Mutating an antibody Fv against Rickettsia RatA

The target is RatA, the ribosome association toxin of Rickettsia prowazekii. The site consists mainly of two neighbouring loops, their adjoining strands and the tip of a helix.

Target sequence: MLSFQHTKILPYKPKKLFDLVWDIKSYPQFLPWCAAARIISENNQEVISELVIQLKGLSEKYNSRVINTITDNGIYLIDTVAISGPFEYLKSTWQFIPHSTGTELKFFINFKMTSVILDKLIGSYFTIATEKMILAFEKRAKEVIK

Starting Fv: VH: QVQLQESGPGLVKPSETLSLTCTVSGFSVSDYFLHWVRQAPGKGLEWLGVIYDEEFALYNTPFTSRLTISVDTSKNQFSLKLSSVTAADTAVYYCARLDGTTFDHWGQGTLVTVSS VL: EIVLTQSPDFQSVTPKEKVTITCRASQSVSKYLHWYQQKPDQSPKLLIKHVSTLESGIPSRFSGSGSGTDFTLTINSLEAEDAATYYCQQGKSDPLTFGQGTKLEIK

Here is the predicted structure of the unmutated complex.
């Protein structure tokens, strides 16, 4: 089982950051290790997507269900679960929490590969890759949000 | 040159509404998180709230029922209304601009006295 | 709410001395700790952001250090113009809060 959490305060409104993360089809343009993204189905609250992930010479494809929620106190949530691919399970949560200086961004991911060998191989790289993903989103936000 | 200037009545009667306007120049109110901070005489600084636009405003917990912050982009102003004031609301009121995560520019402050 | 406690509340100091002001947070504020200077009848002025980064135009005699819950503002060689009240401020958790202030006076 592998997990990672990250919290940071960013000077953008929650909705602006939410829109950036919700735009799954754009992920290959700026995320390291994301080679392709395809939308299978979508509506305003749910996306079924296929991602192609490349990490350390490994290439894996998986489908995920991505759901957004907006709480009564203005928190935007993006919840993801893997529904196919090399995972025994994968779930992640983005939280975009209103903060007086913009947004308190919280990210959580927890997963386990069906292959014990892959799970151990990925474990040492996972933290670094996830940190790079967060930095890529921050850099993208600076480029596309005013 | 970046400037913020508070304006409004310096004297307000108890139970009435305190109303202040911050006029800014050198930047657009639509581009920044804009804050109100106050300082009671001889006391420290107290954060009141923030506005970014008509859809994003947050207030310090003790003030959520009495405080409204609003923005007028056409006049390049933002304002504060604090209802049901008491003597405890007597303070110098500052408007401030957030750049990144810190208050880089402040207005000069305006004293508002709540007295019968 | 995160309470910031400064020490001392007041200090009378001699020019050219080293002055140290501390700020203790009731829980971790990570690196979201900032310092402001307020002279009598003036608005606050940003000195240091994110613990240790000097704001543009601030003299190098000012420095900041610390992490987590314990922070320090240092003035290495006090000048007469540094007589003011100093506030720490945390930006980690809403509501934003300030320390109670440290007043420096010149002897």

HC and LC mark the antibody's heavy and light chain residues, numbered sequentially along each chain. In the starting model, both chains surround RatA's Ser100 loop, while HC also meets the stretch around RatA Lys13. All structures and binding effects here come from computation, not measurement. Each design mutates the parent, meaning the best design so far.

What does HC F56Y, an added hydroxyl in CDR-H2, do? Prediction: a large loss. HC Phe56 lies against RatA Lys13 and Pro14, but with tyrosine the antibody has no reliable placement. The old contacts do not explain so large an effect, and the parent stays.

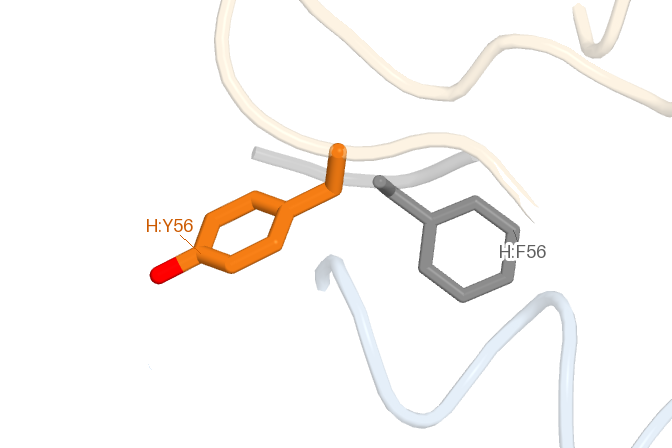
HC F56Y, with the old side chain gray and the new one orange; RatA residues, blue in other close-ups, are too distant to draw. Dashes in these pictures mark polar contacts in a single prediction; the description keeps to bonds found in a majority of the models.

How does a bigger side chain fare in CDR-H2, with HC V50Y? Prediction: it is very harmful. HC Val50 touches RatA Ser100, as do HC His35 and Trp47. The mutant yields no dependable complex, perhaps because a ring crowds the space around that small serine.

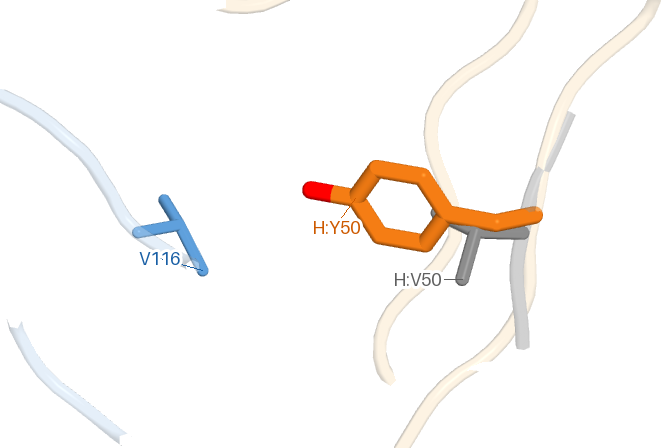
HC V50Y with RatA Val116, the parent overlaid on the new pose.

What about trading charge for an aromatic ring in CDR-H2, with HC D53W? Prediction: the modelled interface deteriorates sharply. HC Asp53 forms a salt bridge with RatA Lys13. Tryptophan cannot supply that negative charge, which may be why no convincing pose emerges.

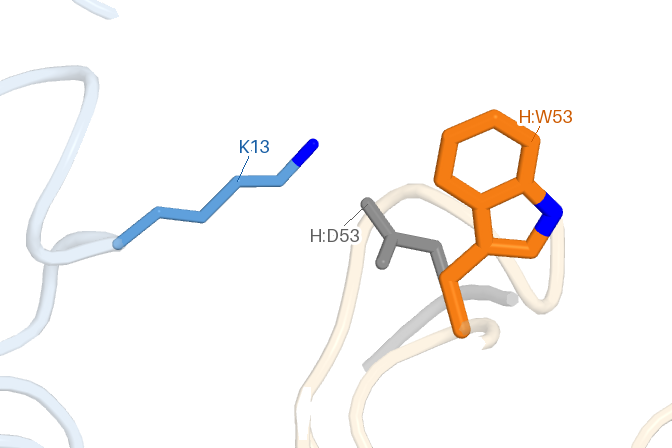
HC D53W with RatA Lys13.

What happens with a flexible side chain in CDR-L1, LC Y32M? Prediction: the design binds worse. LC Tyr32 rests on RatA Ile9 and hydrogen bonds to its backbone. Methionine keeps only the packing, suggesting that the hydroxyl matters. HC His35 also loses its bond to the RatA Ser100 backbone.

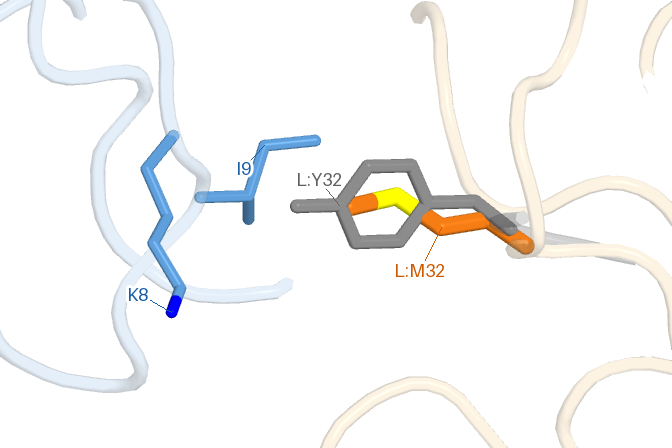
LC Y32M with RatA Lys8 and Ile9.

How does a broader ring in CDR-H2, HC Y52W, compare? Prediction: a loss. HC Tyr52 contacts RatA Lys13, and tryptophan additionally reaches Pro14 and Pro98. However, HC Asp53 and Phe56 stop packing against that lysine, and HC Phe33 leaves RatA Tyr12. The ring seems to gain contact at its neighbours' expense.

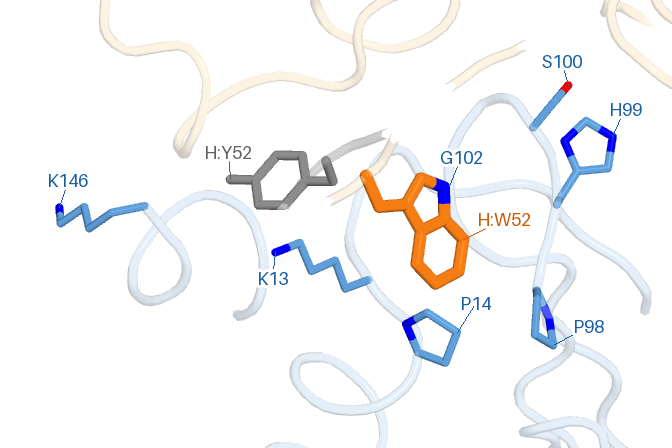
HC Y52W among RatA residues including Lys13, Pro14 and Pro98.

What follows from removing a charge in CDR-L3, with LC K92T? Prediction: it is harmless, with no clear gain. The salt bridge to RatA Glu104 disappears, while the backbone hydrogen bond to RatA His99 survives. Either the bridge is worth little or new contacts compensate, including a bond from HC Tyr52 to the RatA Lys146 backbone. The parent keeps lysine.

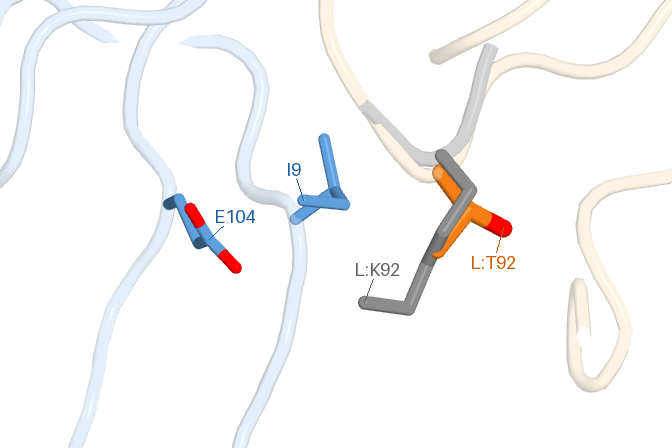
LC K92T with RatA Ile9 and Glu104.

And a hydrophobic swap in the same loop, LC D94L? Prediction: the design binds far worse. LC Asp94 sits against RatA His99 and Ser100, hydrogen bonding to both the serine's side chain and its backbone. Leucine's side chain can make neither bond, a likely reason the pose becomes uncertain.

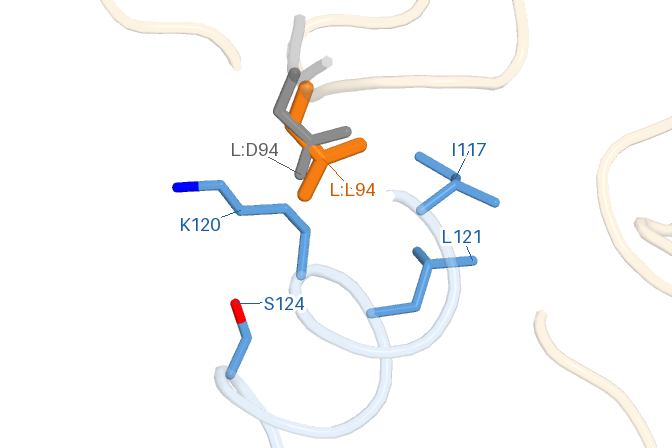
LC D94L with RatA Ile117, Lys120, Leu121 and Ser124, the parent overlaid on the new pose.

What if a CDR-L3 glycine acquires a side chain, as in LC G91T? Prediction: the modelled interface improves. The backbone bond to RatA His99 remains, and both the new threonine and LC Leu96 now pack against RatA Thr101. A small branched side chain appears to fill spare room beside the target loop. This design becomes the parent.

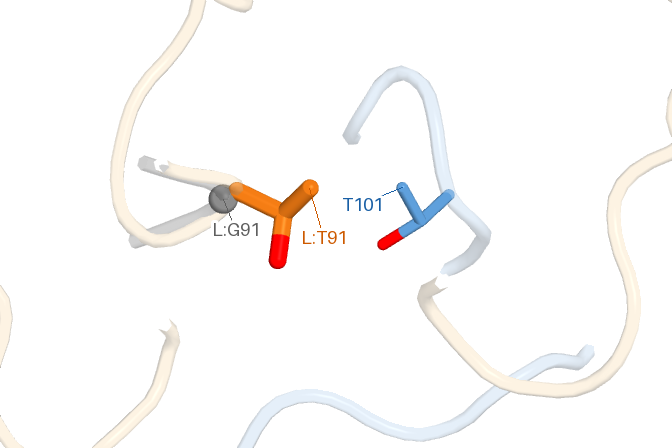
LC G91T with RatA Thr101.

How does a polar residue fare in CDR-H2, with HC L58N? Prediction: a large loss. HC Leu58 covers RatA Pro98 and His99, whereas the mutant cannot be placed with confidence. Asparagine's amide is probably a poor substitute for a hydrophobic surface against those rings.

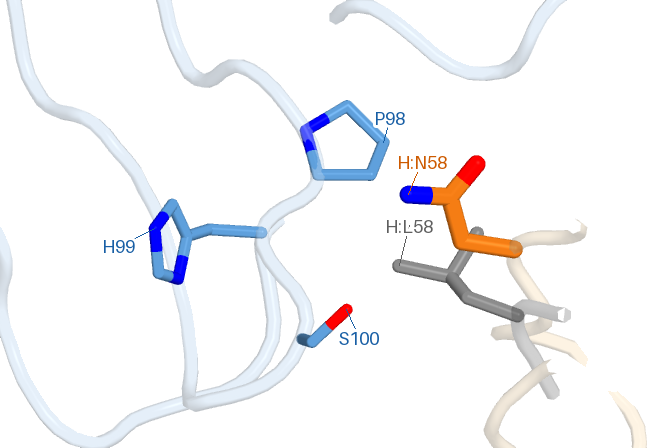
HC L58N with RatA Pro98, His99 and Ser100.

What does shortening a CDR-L3 side chain with LC L96T do? Prediction: it is harmful. LC Leu96 contacts RatA Ser100 and Thr101, while threonine only grazes the serine. The salt bridge between HC Asp53 and RatA Lys13 also goes, suggesting that looser packing here shifts the wider interface.

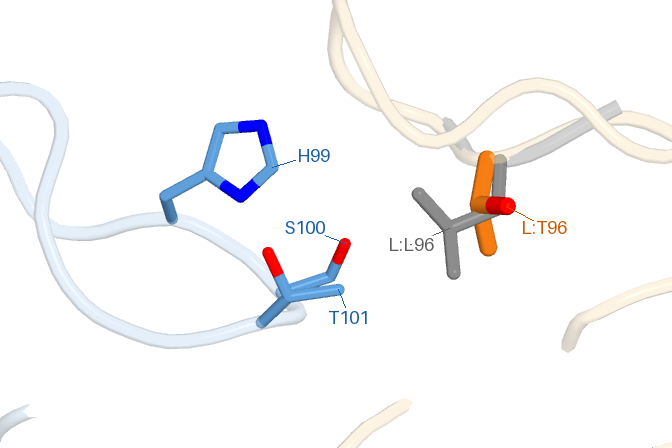
LC L96T with RatA His99, Ser100 and Thr101.

What about another acid in CDR-H2, HC Y52E? Prediction: the modelled interface deteriorates. Tyrosine's packing against RatA Lys13 gives way to glancing contact with Lys13 and Lys146, with no new salt bridge. HC His35 loses its bond to RatA Ser100 too. Taken with the tryptophan result, this suggests that a tyrosine-sized ring suits the position.

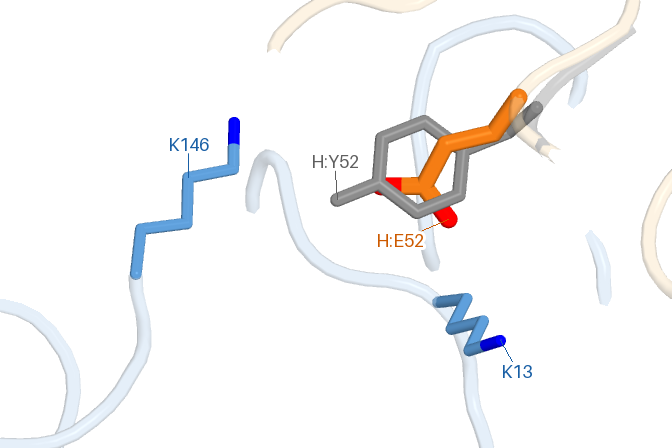
HC Y52E with RatA Lys13 and Lys146.

How does an extra hydroxyl in CDR-H1, HC F33Y, play out? Prediction: the design binds worse. In this parent, HC Phe33 touches RatA Tyr12, Lys13 and Gly102. Tyrosine gains a hydrogen bond to the Lys13 backbone but leaves Tyr12, and HC Phe56 and Leu58 lose packing as well. The bond apparently does not repay those losses.

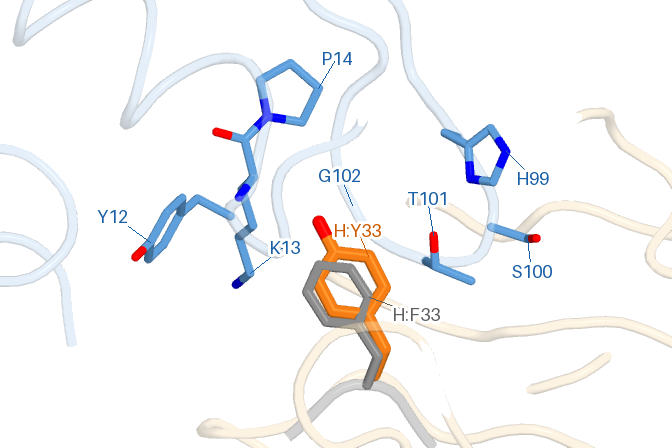
HC F33Y among RatA residues including Tyr12, Lys13 and Gly102.

What does HC D53W do now that the parent carries LC G91T? Prediction: it is again very harmful. The mutation removes the acid paired with RatA Lys13 and leaves no trustworthy pose. The same result in both backgrounds strengthens the case for that salt bridge.

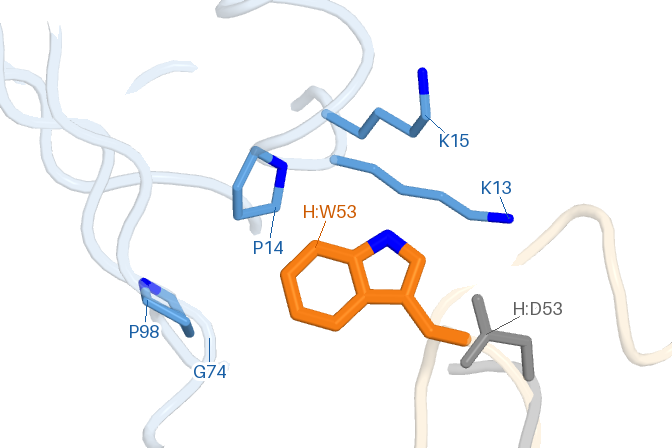
HC D53W with RatA residues including Lys13, Pro14 and Lys15, the parent overlaid on the new pose.

What comes of a longer polar side chain in CDR-H3, HC T101Q? Prediction: a slight gain. HC Thr101 only brushes the identically numbered RatA Thr101. Glutamine packs against that residue, hydrogen bonds to it and also contacts RatA Ile9, so its extra reach probably helps. The mutation joins the parent.

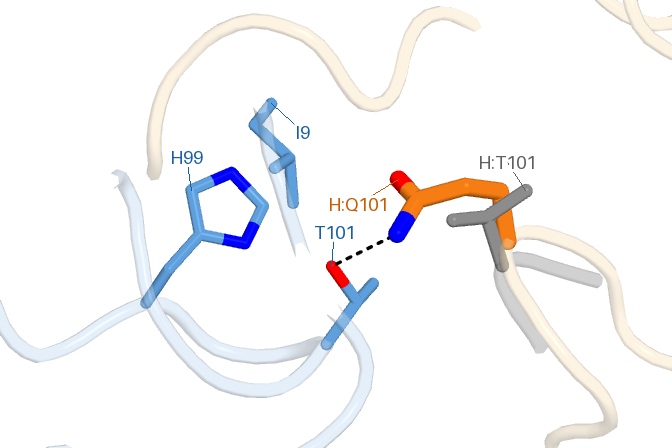
HC T101Q with RatA Ile9, His99 and Thr101.

How does HC F56Y behave in this parent? Prediction: it is slightly helpful. The ring keeps its contacts with RatA Lys13, Pro14 and Pro98, and tyrosine adds hydrogen bonds to the backbone of RatA His99 and Gly102. The same mutation is a large predicted loss in the starting design. Perhaps LC G91T and HC T101Q steady a pose that accommodates the hydroxyl, though their separate roles in this are untested. This design is carried forward.

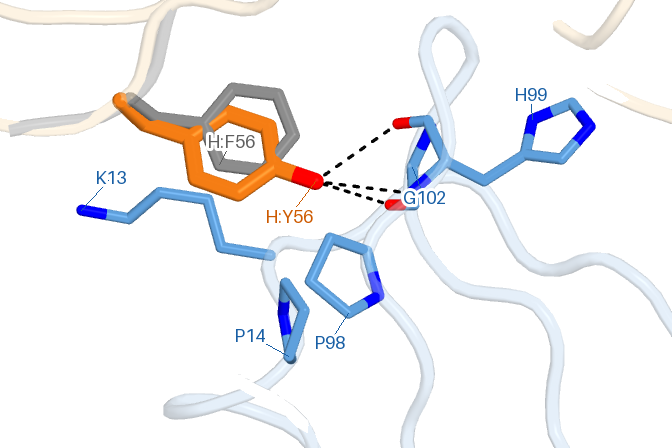
HC F56Y with RatA Lys13, Pro14, Pro98, His99 and Gly102.

What about a neutral but polar replacement in CDR-L3, LC D94T? Prediction: a large loss. Aspartate's hydrogen bonds to RatA Ser100 give way to a complex with no settled arrangement. Since leucine fares similarly, the position seems to need the carboxylate's charge or geometry, which a hydroxyl does not reproduce.

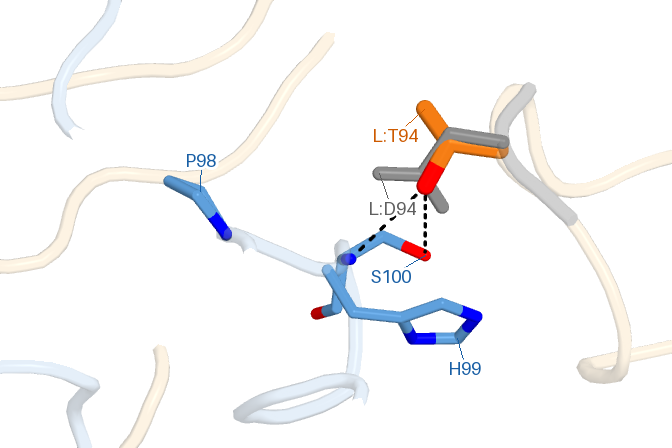
LC D94T with RatA Pro98, His99 and Ser100.

The best design combines LC G91T, HC T101Q and HC F56Y. It is predicted to bind far better than the starting Fv, with moderate confidence in the modelled interface.

Final Fv: VH: QVQLQESGPGLVKPSETLSLTCTVSGFSVSDYFLHWVRQAPGKGLEWLGVIYDEEYALYNTPFTSRLTISVDTSKNQFSLKLSSVTAADTAVYYCARLDGQTFDHWGQGTLVTVSS VL: EIVLTQSPDFQSVTPKEKVTITCRASQSVSKYLHWYQQKPDQSPKLLIKHVSTLESGIPSRFSGSGSGTDFTLTINSLEAEDAATYYCQQTKSDPLTFGQGTKLEIK

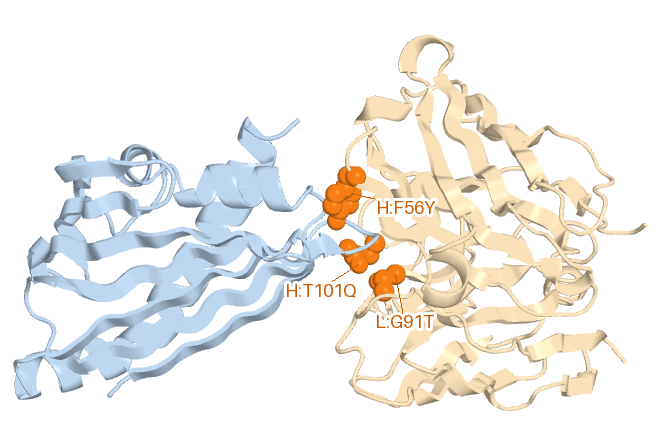
The final complex, with RatA pale blue, the antibody pale orange and its mutated side chains as orange spheres.

Against RatA, the predictions favor a close fit around the target's His99 to Gly102 segment. RatA Ser100 is best served by hydrogen bonds from LC Asp94 and HC His35, with compact HC Val50 and hydrophobic LC Leu96 alongside. RatA Thr101 suits a small branched residue at LC position 91 and, more modestly, a long amide at HC position 101. With those present, HC Tyr56 offers a slight further predicted gain.

The other apparent anchor is RatA Lys13, where the predictions favor acidic HC Asp53 beside aromatic HC Tyr52. They also favor keeping HC Phe33 against RatA Tyr12, HC Leu58 against RatA Pro98, and LC Tyr32 bonded to the RatA Ile9 backbone. The charge on LC Lys92 looks optional.

The models argue against replacing either anchoring aspartate, crowding RatA Ser100, making the contacting leucines polar, or adding a contact that costs neighbouring residues their packing.